Scientist: The target is ribonuclease VapC from Streptomycetaceae: MIVADYLIDTSAVRRLLRDTALVLPWHASVEAGLVGVCPITELEILRSARNSGEAAHLDDWLGNLYLPYETDERDIRRARAVQRKLTHTGGHRAPGPSDLIIAATAERHRLALLHDDNDFEAIAKVTGQPLARVTGSLP

The starting minibinder is: MSEREREREELFREVFSTNRELRRELRRAFFEELKEMIEEGPDYDIEVLLEAYEKARKEAEKYIEEYLEERRRGRR

Co-folded model of the target and the binder:
Amino acid sequence: MIVADYLIDTSAVRRLLRDTALVLPWHASVEAGLVGVCPITELEILRSARNSGEAAHLDDWLGNLYLPYETDERDIRRARAVQRKLTHTGGHRAPGPSDLIIAATAERHRLALLHDDNDFEAIAKVTGQPLARVTGSLP
Amino acid sequence: MSEREREREELFREVFSTNRELRRELRRAFFEELKEMIEEGPDYDIEVLLEAYEKARKEAEKYIEEYLEERRRGRR
């Protein structure tokens, strides 16, 4: 039974698709099945594909490189609670619904969130969950 | 896509979905192909990534076909 160490977020996948060489520092973790993905990220990546051929290739790549982790109503409830707390602290920029749900999914599965978006830093100030920026040093 | 190609792709998908070790080998091959491609220069994009993946997928598919050929021979 393999358990991932990371849940990859949409922002990190998009960065890796734009700067392909960044994938190599993560190769050992991905090869070992230690990087997971959730349905929200899958939907967002496939939605942004330029045509059906690219979508099919990305879908196959996502499904074979990453370990699937489910999102459910618990993550929605947690996302709402975190959003309420962020509103009370007066942040200029609230993270979007997708960011909140993905972060909640990572938190519930006890995975570090692999990302490339400062909005997750705001979320983590509330939740205390571990983060890794895809452009940063490997752990 | 021909009916035979569709059946073949469906078989590969089933094998990948049920065989964790084969998926790990696919990942290994992908990173090997990607490393070779980026050693040739710094210009990388989604096309390089998907090309490396396609080559790795084809290698894994050859392994599956060799396995299935052995089983056919054993079946008589």

Colleague: All structures and binding outcomes here are computed predictions, not experimental measurements.

Scientist: The first trial changes the binder with R20K and Y53R. What happens?

Colleague: Predicted affinity is far lower, and no reliable pose emerges. Binder R20 rests against target I2, while Y53 lies on target W61 and hydrogen-bonds to D60 and N64. Losing that ring may be costly, but either change could be responsible.

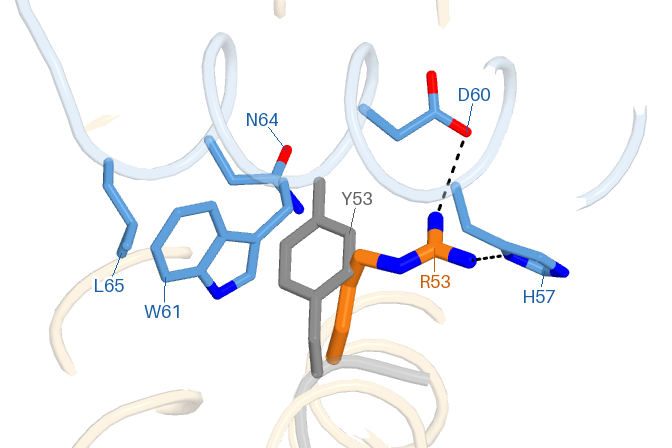
Y53R near target D60, W61 and N64, with the old side chain gray, the new one orange and target residues blue. Throughout, dashed lines are the polar contacts of just the one model drawn; the discussion ignores those that don't recur across predictions.

Scientist: What about R27Y with I38V?

Colleague: The pair is predicted to diminish binding. Binder R27, in the second helix, hydrogen-bonds to the backbone of target E31 and N64. Tyrosine keeps only the contact with target L65, and the pose shifts. Neither residue at binder position 38 touches the target steadily.

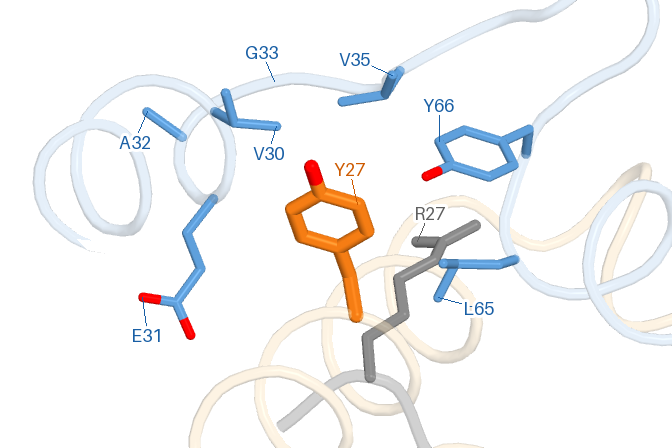
R27Y beside target E31 and L65.

Scientist: And D45T with Y53H?

Colleague: Predicted affinity falls sharply. Binder loop position 45 only grazes target L17 either way. Histidine at 53 hydrogen-bonds to target H57 and N64 but loses tyrosine's bonds to D60, a plausible cost.

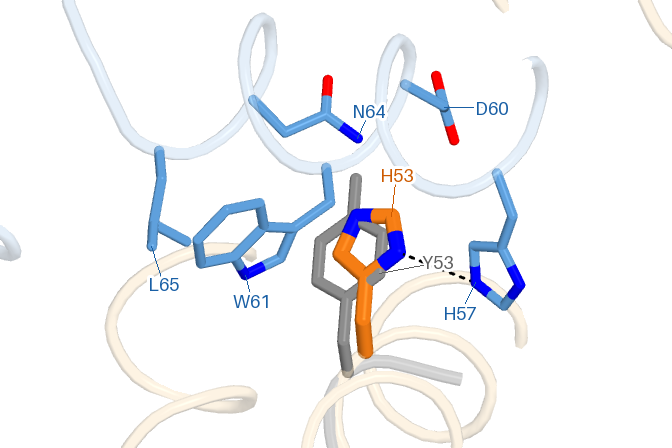
Y53H among target H57, D60, W61 and N64.

Scientist: How do D45K and R57W fare?

Colleague: They are predicted to diminish binding greatly, leaving the pose uncertain. Binder R57, in the third helix, forms a salt bridge with target D60 that tryptophan cannot make. The charge reversal at 45 may also contribute.

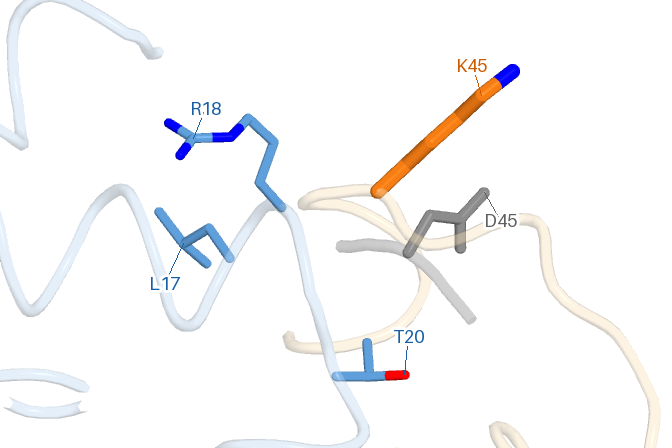
D45K near target L17, R18 and T20.

Scientist: What does L26Y do alone?

Colleague: It gives much lower predicted affinity, with no dependable pose. Binder L26 sits against target N64, where a bulky ring may not fit.

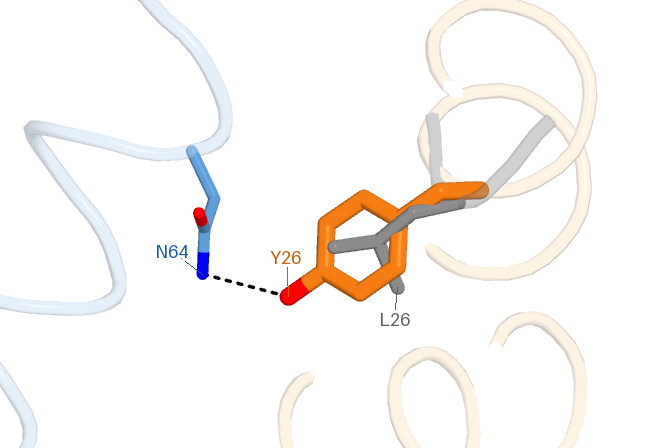
L26Y next to target N64.

Scientist: Suppose we combine I38F and L49K.

Colleague: Predicted affinity is much lower, and the binder's placement is unclear. Its L49 nestles against target L17 and W61, greasy neighbors that probably suit a charge poorly. The added bulk at 38 cannot be ruled out.

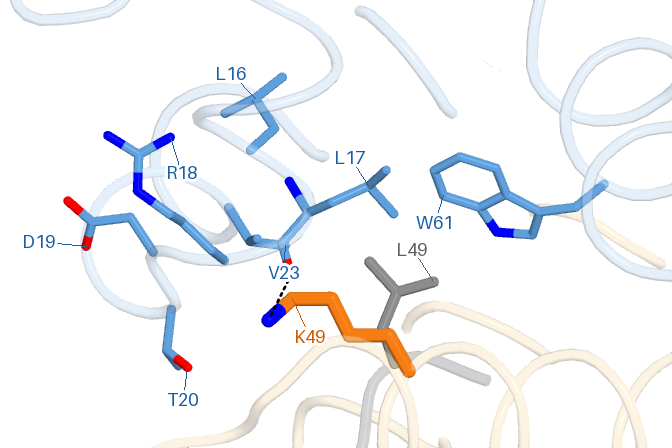
L49K facing target L17 and W61.

Scientist: What about R57W with R24E?

Colleague: This too is predicted to diminish binding greatly, with no settled pose. The bridge to target D60 is again removed, while binder R24, which touches target A32, turns acidic. Their separate effects are unknown.

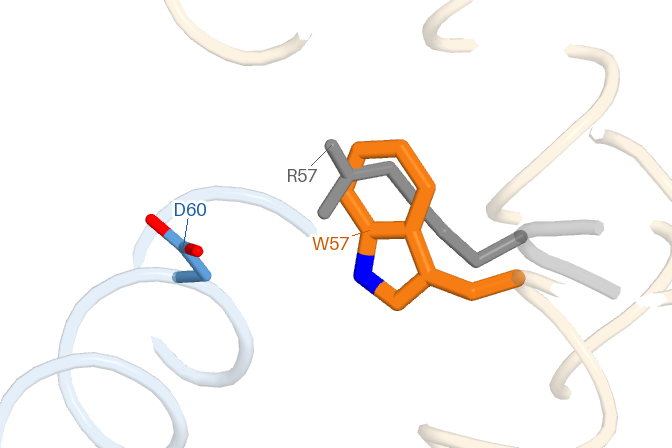
R57W beside target D60.

Scientist: And L34E?

Colleague: Predicted affinity drops steeply, and no convincing complex forms. Binder L34 covers target T20 and V23, and burying a carboxylate there is probably expensive.

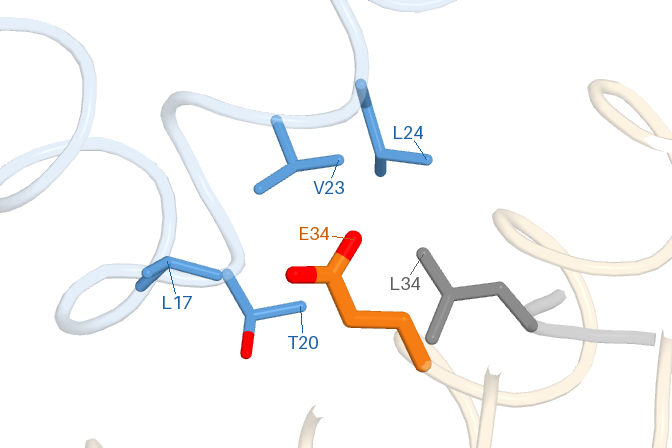
L34E near target T20 and V23.

Scientist: How does E47D fare?

Colleague: It is predicted to boost binding, so this design becomes the parent. Binder E47, in the third helix, has no steady partner. The shorter aspartate forms a salt bridge with target R50, which apparently outweighs the nearby negative charge of target E54.

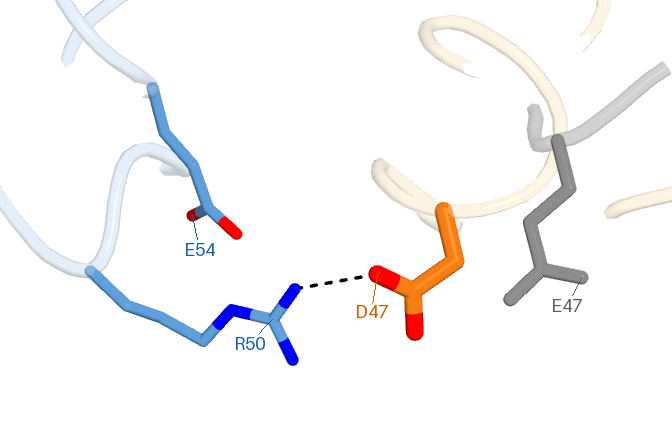
E47D with target R50 and E54.

Scientist: What does Y53H do alone on this parent?

Colleague: Predicted affinity is far lower. Histidine still touches target D60 and W61 and hydrogen-bonds to N64, but the bonds to D60's side chain and backbone disappear. It probably lacks the reach of tyrosine's hydroxyl, and new contacts elsewhere do not compensate.

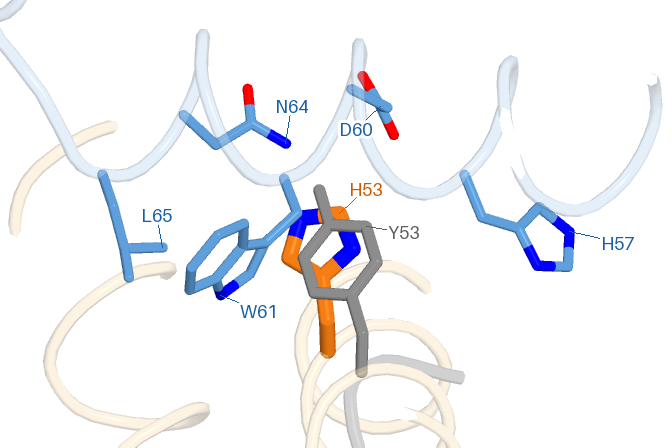
Y53H against target D60, W61 and N64.

Scientist: And R27Y by itself?

Colleague: It is predicted to diminish binding severely, with no trustworthy pose. In this parent, binder R27 hydrogen-bonds to the backbone of target E31, N64 and L65. A rigid ring with one hydroxyl seems a poor substitute for arginine's spread of donors.

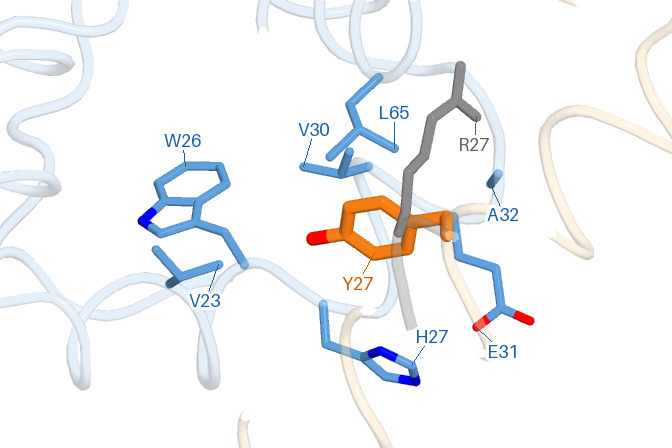
R27Y near target H27, E31 and L65.

Scientist: What happens with L50Y?

Colleague: Predicted affinity is much lower, and the pose is unresolved. Binder L50 fits against target E54, H57 and L58, so tyrosine may crowd that stretch of helix.

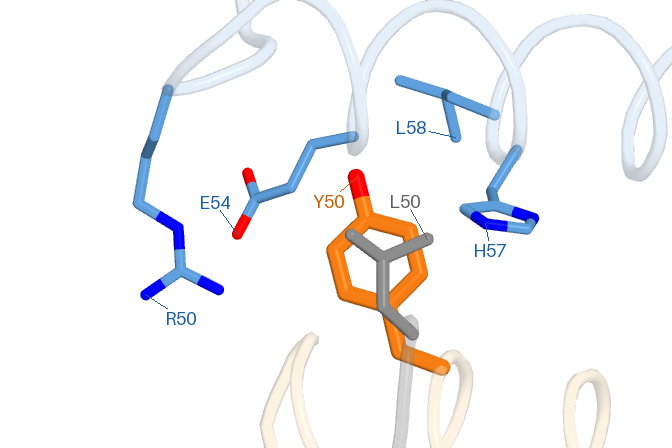
L50Y beside target E54, H57 and L58.

Scientist: How about L26Q?

Colleague: It brings a large fall in predicted affinity and no reliable pose. Glutamine could in principle hydrogen-bond to target N64, yet it fares poorly, as tyrosine does. Leucine's compact, nonpolar shape may matter, possibly for the binder's own fold too.

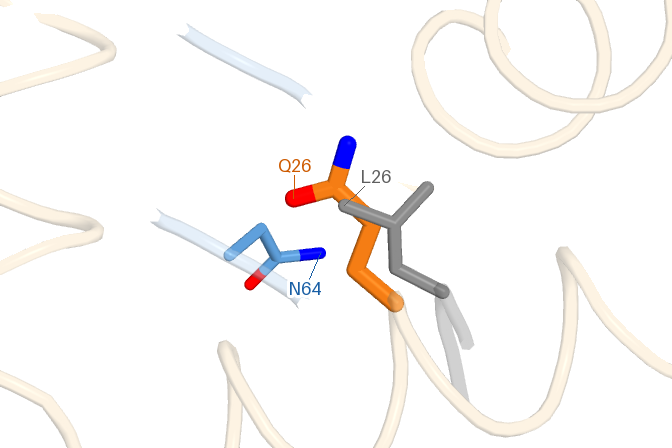
L26Q next to target N64.

Scientist: And F16W together with F31A?

Colleague: Predicted affinity is far lower, with no clear placement. Binder F16, in the first helix, just brushes target N64, whereas F31 lies across target H27, V30 and E31. Removing that broad contact is the likelier cause, though it is not tested alone.

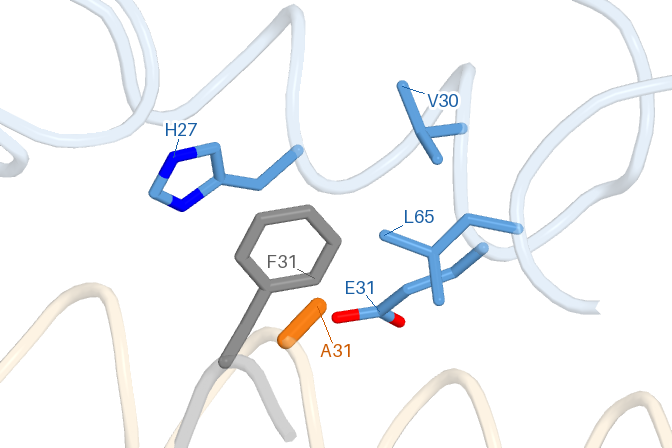
F31A, laid onto the parent's pose, near target H27, V30 and E31.

Scientist: What does R27Q do?

Colleague: It is predicted to diminish binding greatly, again without a settled pose. Glutamine can donate hydrogen bonds but is shorter and neutral. Together with tyrosine's result, this suggests the target backbone around E31 and N64 favors arginine's reach and charge.

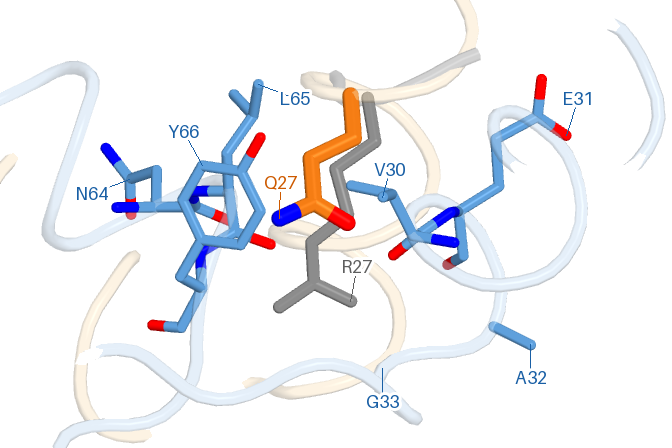
R27Q, laid onto the parent's pose, near target E31, N64 and L65.

Scientist: What about K35F with E54I?

Colleague: Predicted affinity is higher, and both changes pass into the new parent. Binder K35 only skims the target, while phenylalanine settles against target V23, L24 and H27. Binder E54 has no steady contact, while isoleucine meets target H57. Binder R13 also gains a salt bridge with target D59. Added nonpolar contact probably helps, but neither change can be credited alone.

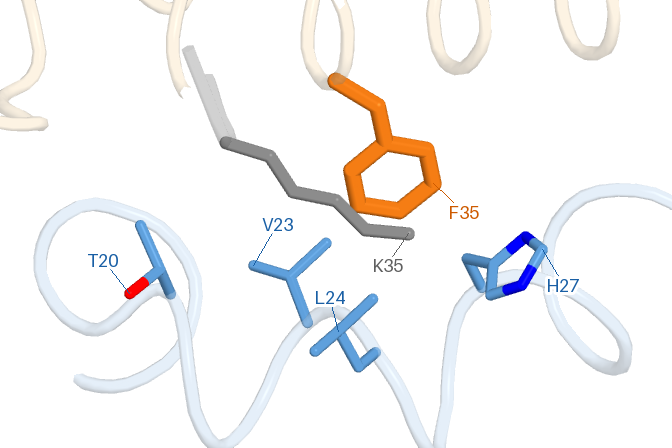
K35F beside target V23, L24 and H27.

Scientist: And Y53H on this parent?

Colleague: Predicted affinity is again far lower. Histidine keeps the hydrogen bond to target N64 but loses those to D60, along with tyrosine's contact with L65. Missing bonds to D60 are common to every histidine variant here.

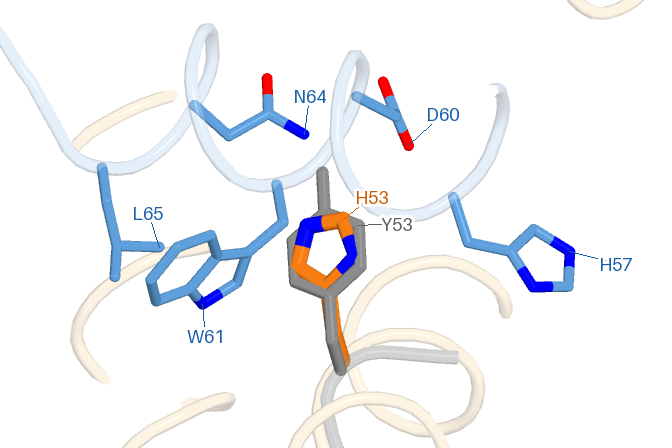
Y53H with target D60, W61, N64 and L65.

Scientist: Which design is best overall?

Colleague: The one carrying K35F, E47D and E54I, with a confidently modelled interface and far higher predicted affinity than the start: MSEREREREELFREVFSTNRELRRELRRAFFEELFEMIEEGPDYDIDVLLEAYIKARKEAEKYIEEYLEERRRGRR

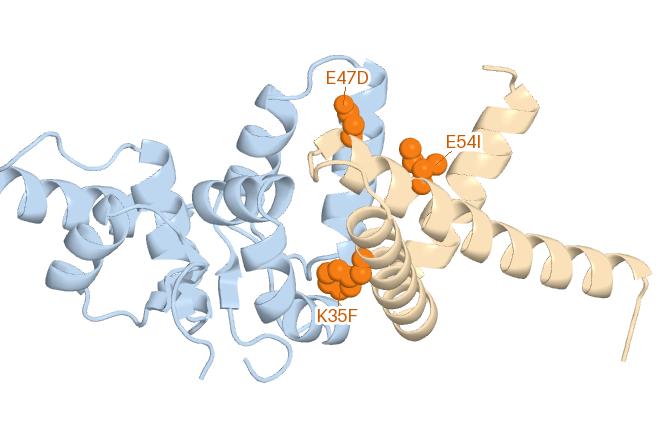
The final complex, with the target pale blue, the binder pale orange and the changed side chains as orange spheres.

Scientist: So what does this target want from a binder?

Colleague: The predictions favor tyrosine at binder position 53, reaching target D60 and N64, and arginine at 27, bonding to the target backbone around E31 and N64. They favor leucine at binder positions 26, 34 and 50, and aspartate at 47 facing target R50.

Evidence from paired changes is less certain. It supports phenylalanine at binder positions 31 and 35 over the target's V23 to E31 stretch, leucine at 49 against target L17 and W61, isoleucine at 54 against target H57, and arginine at 57 opposite target D60.

The predictions disfavor charges on the nonpolar patches, tyrosine in place of the leucines at 26 and 50, and replacements at 27 or 53 that give up hydrogen bonds to the target's backbone.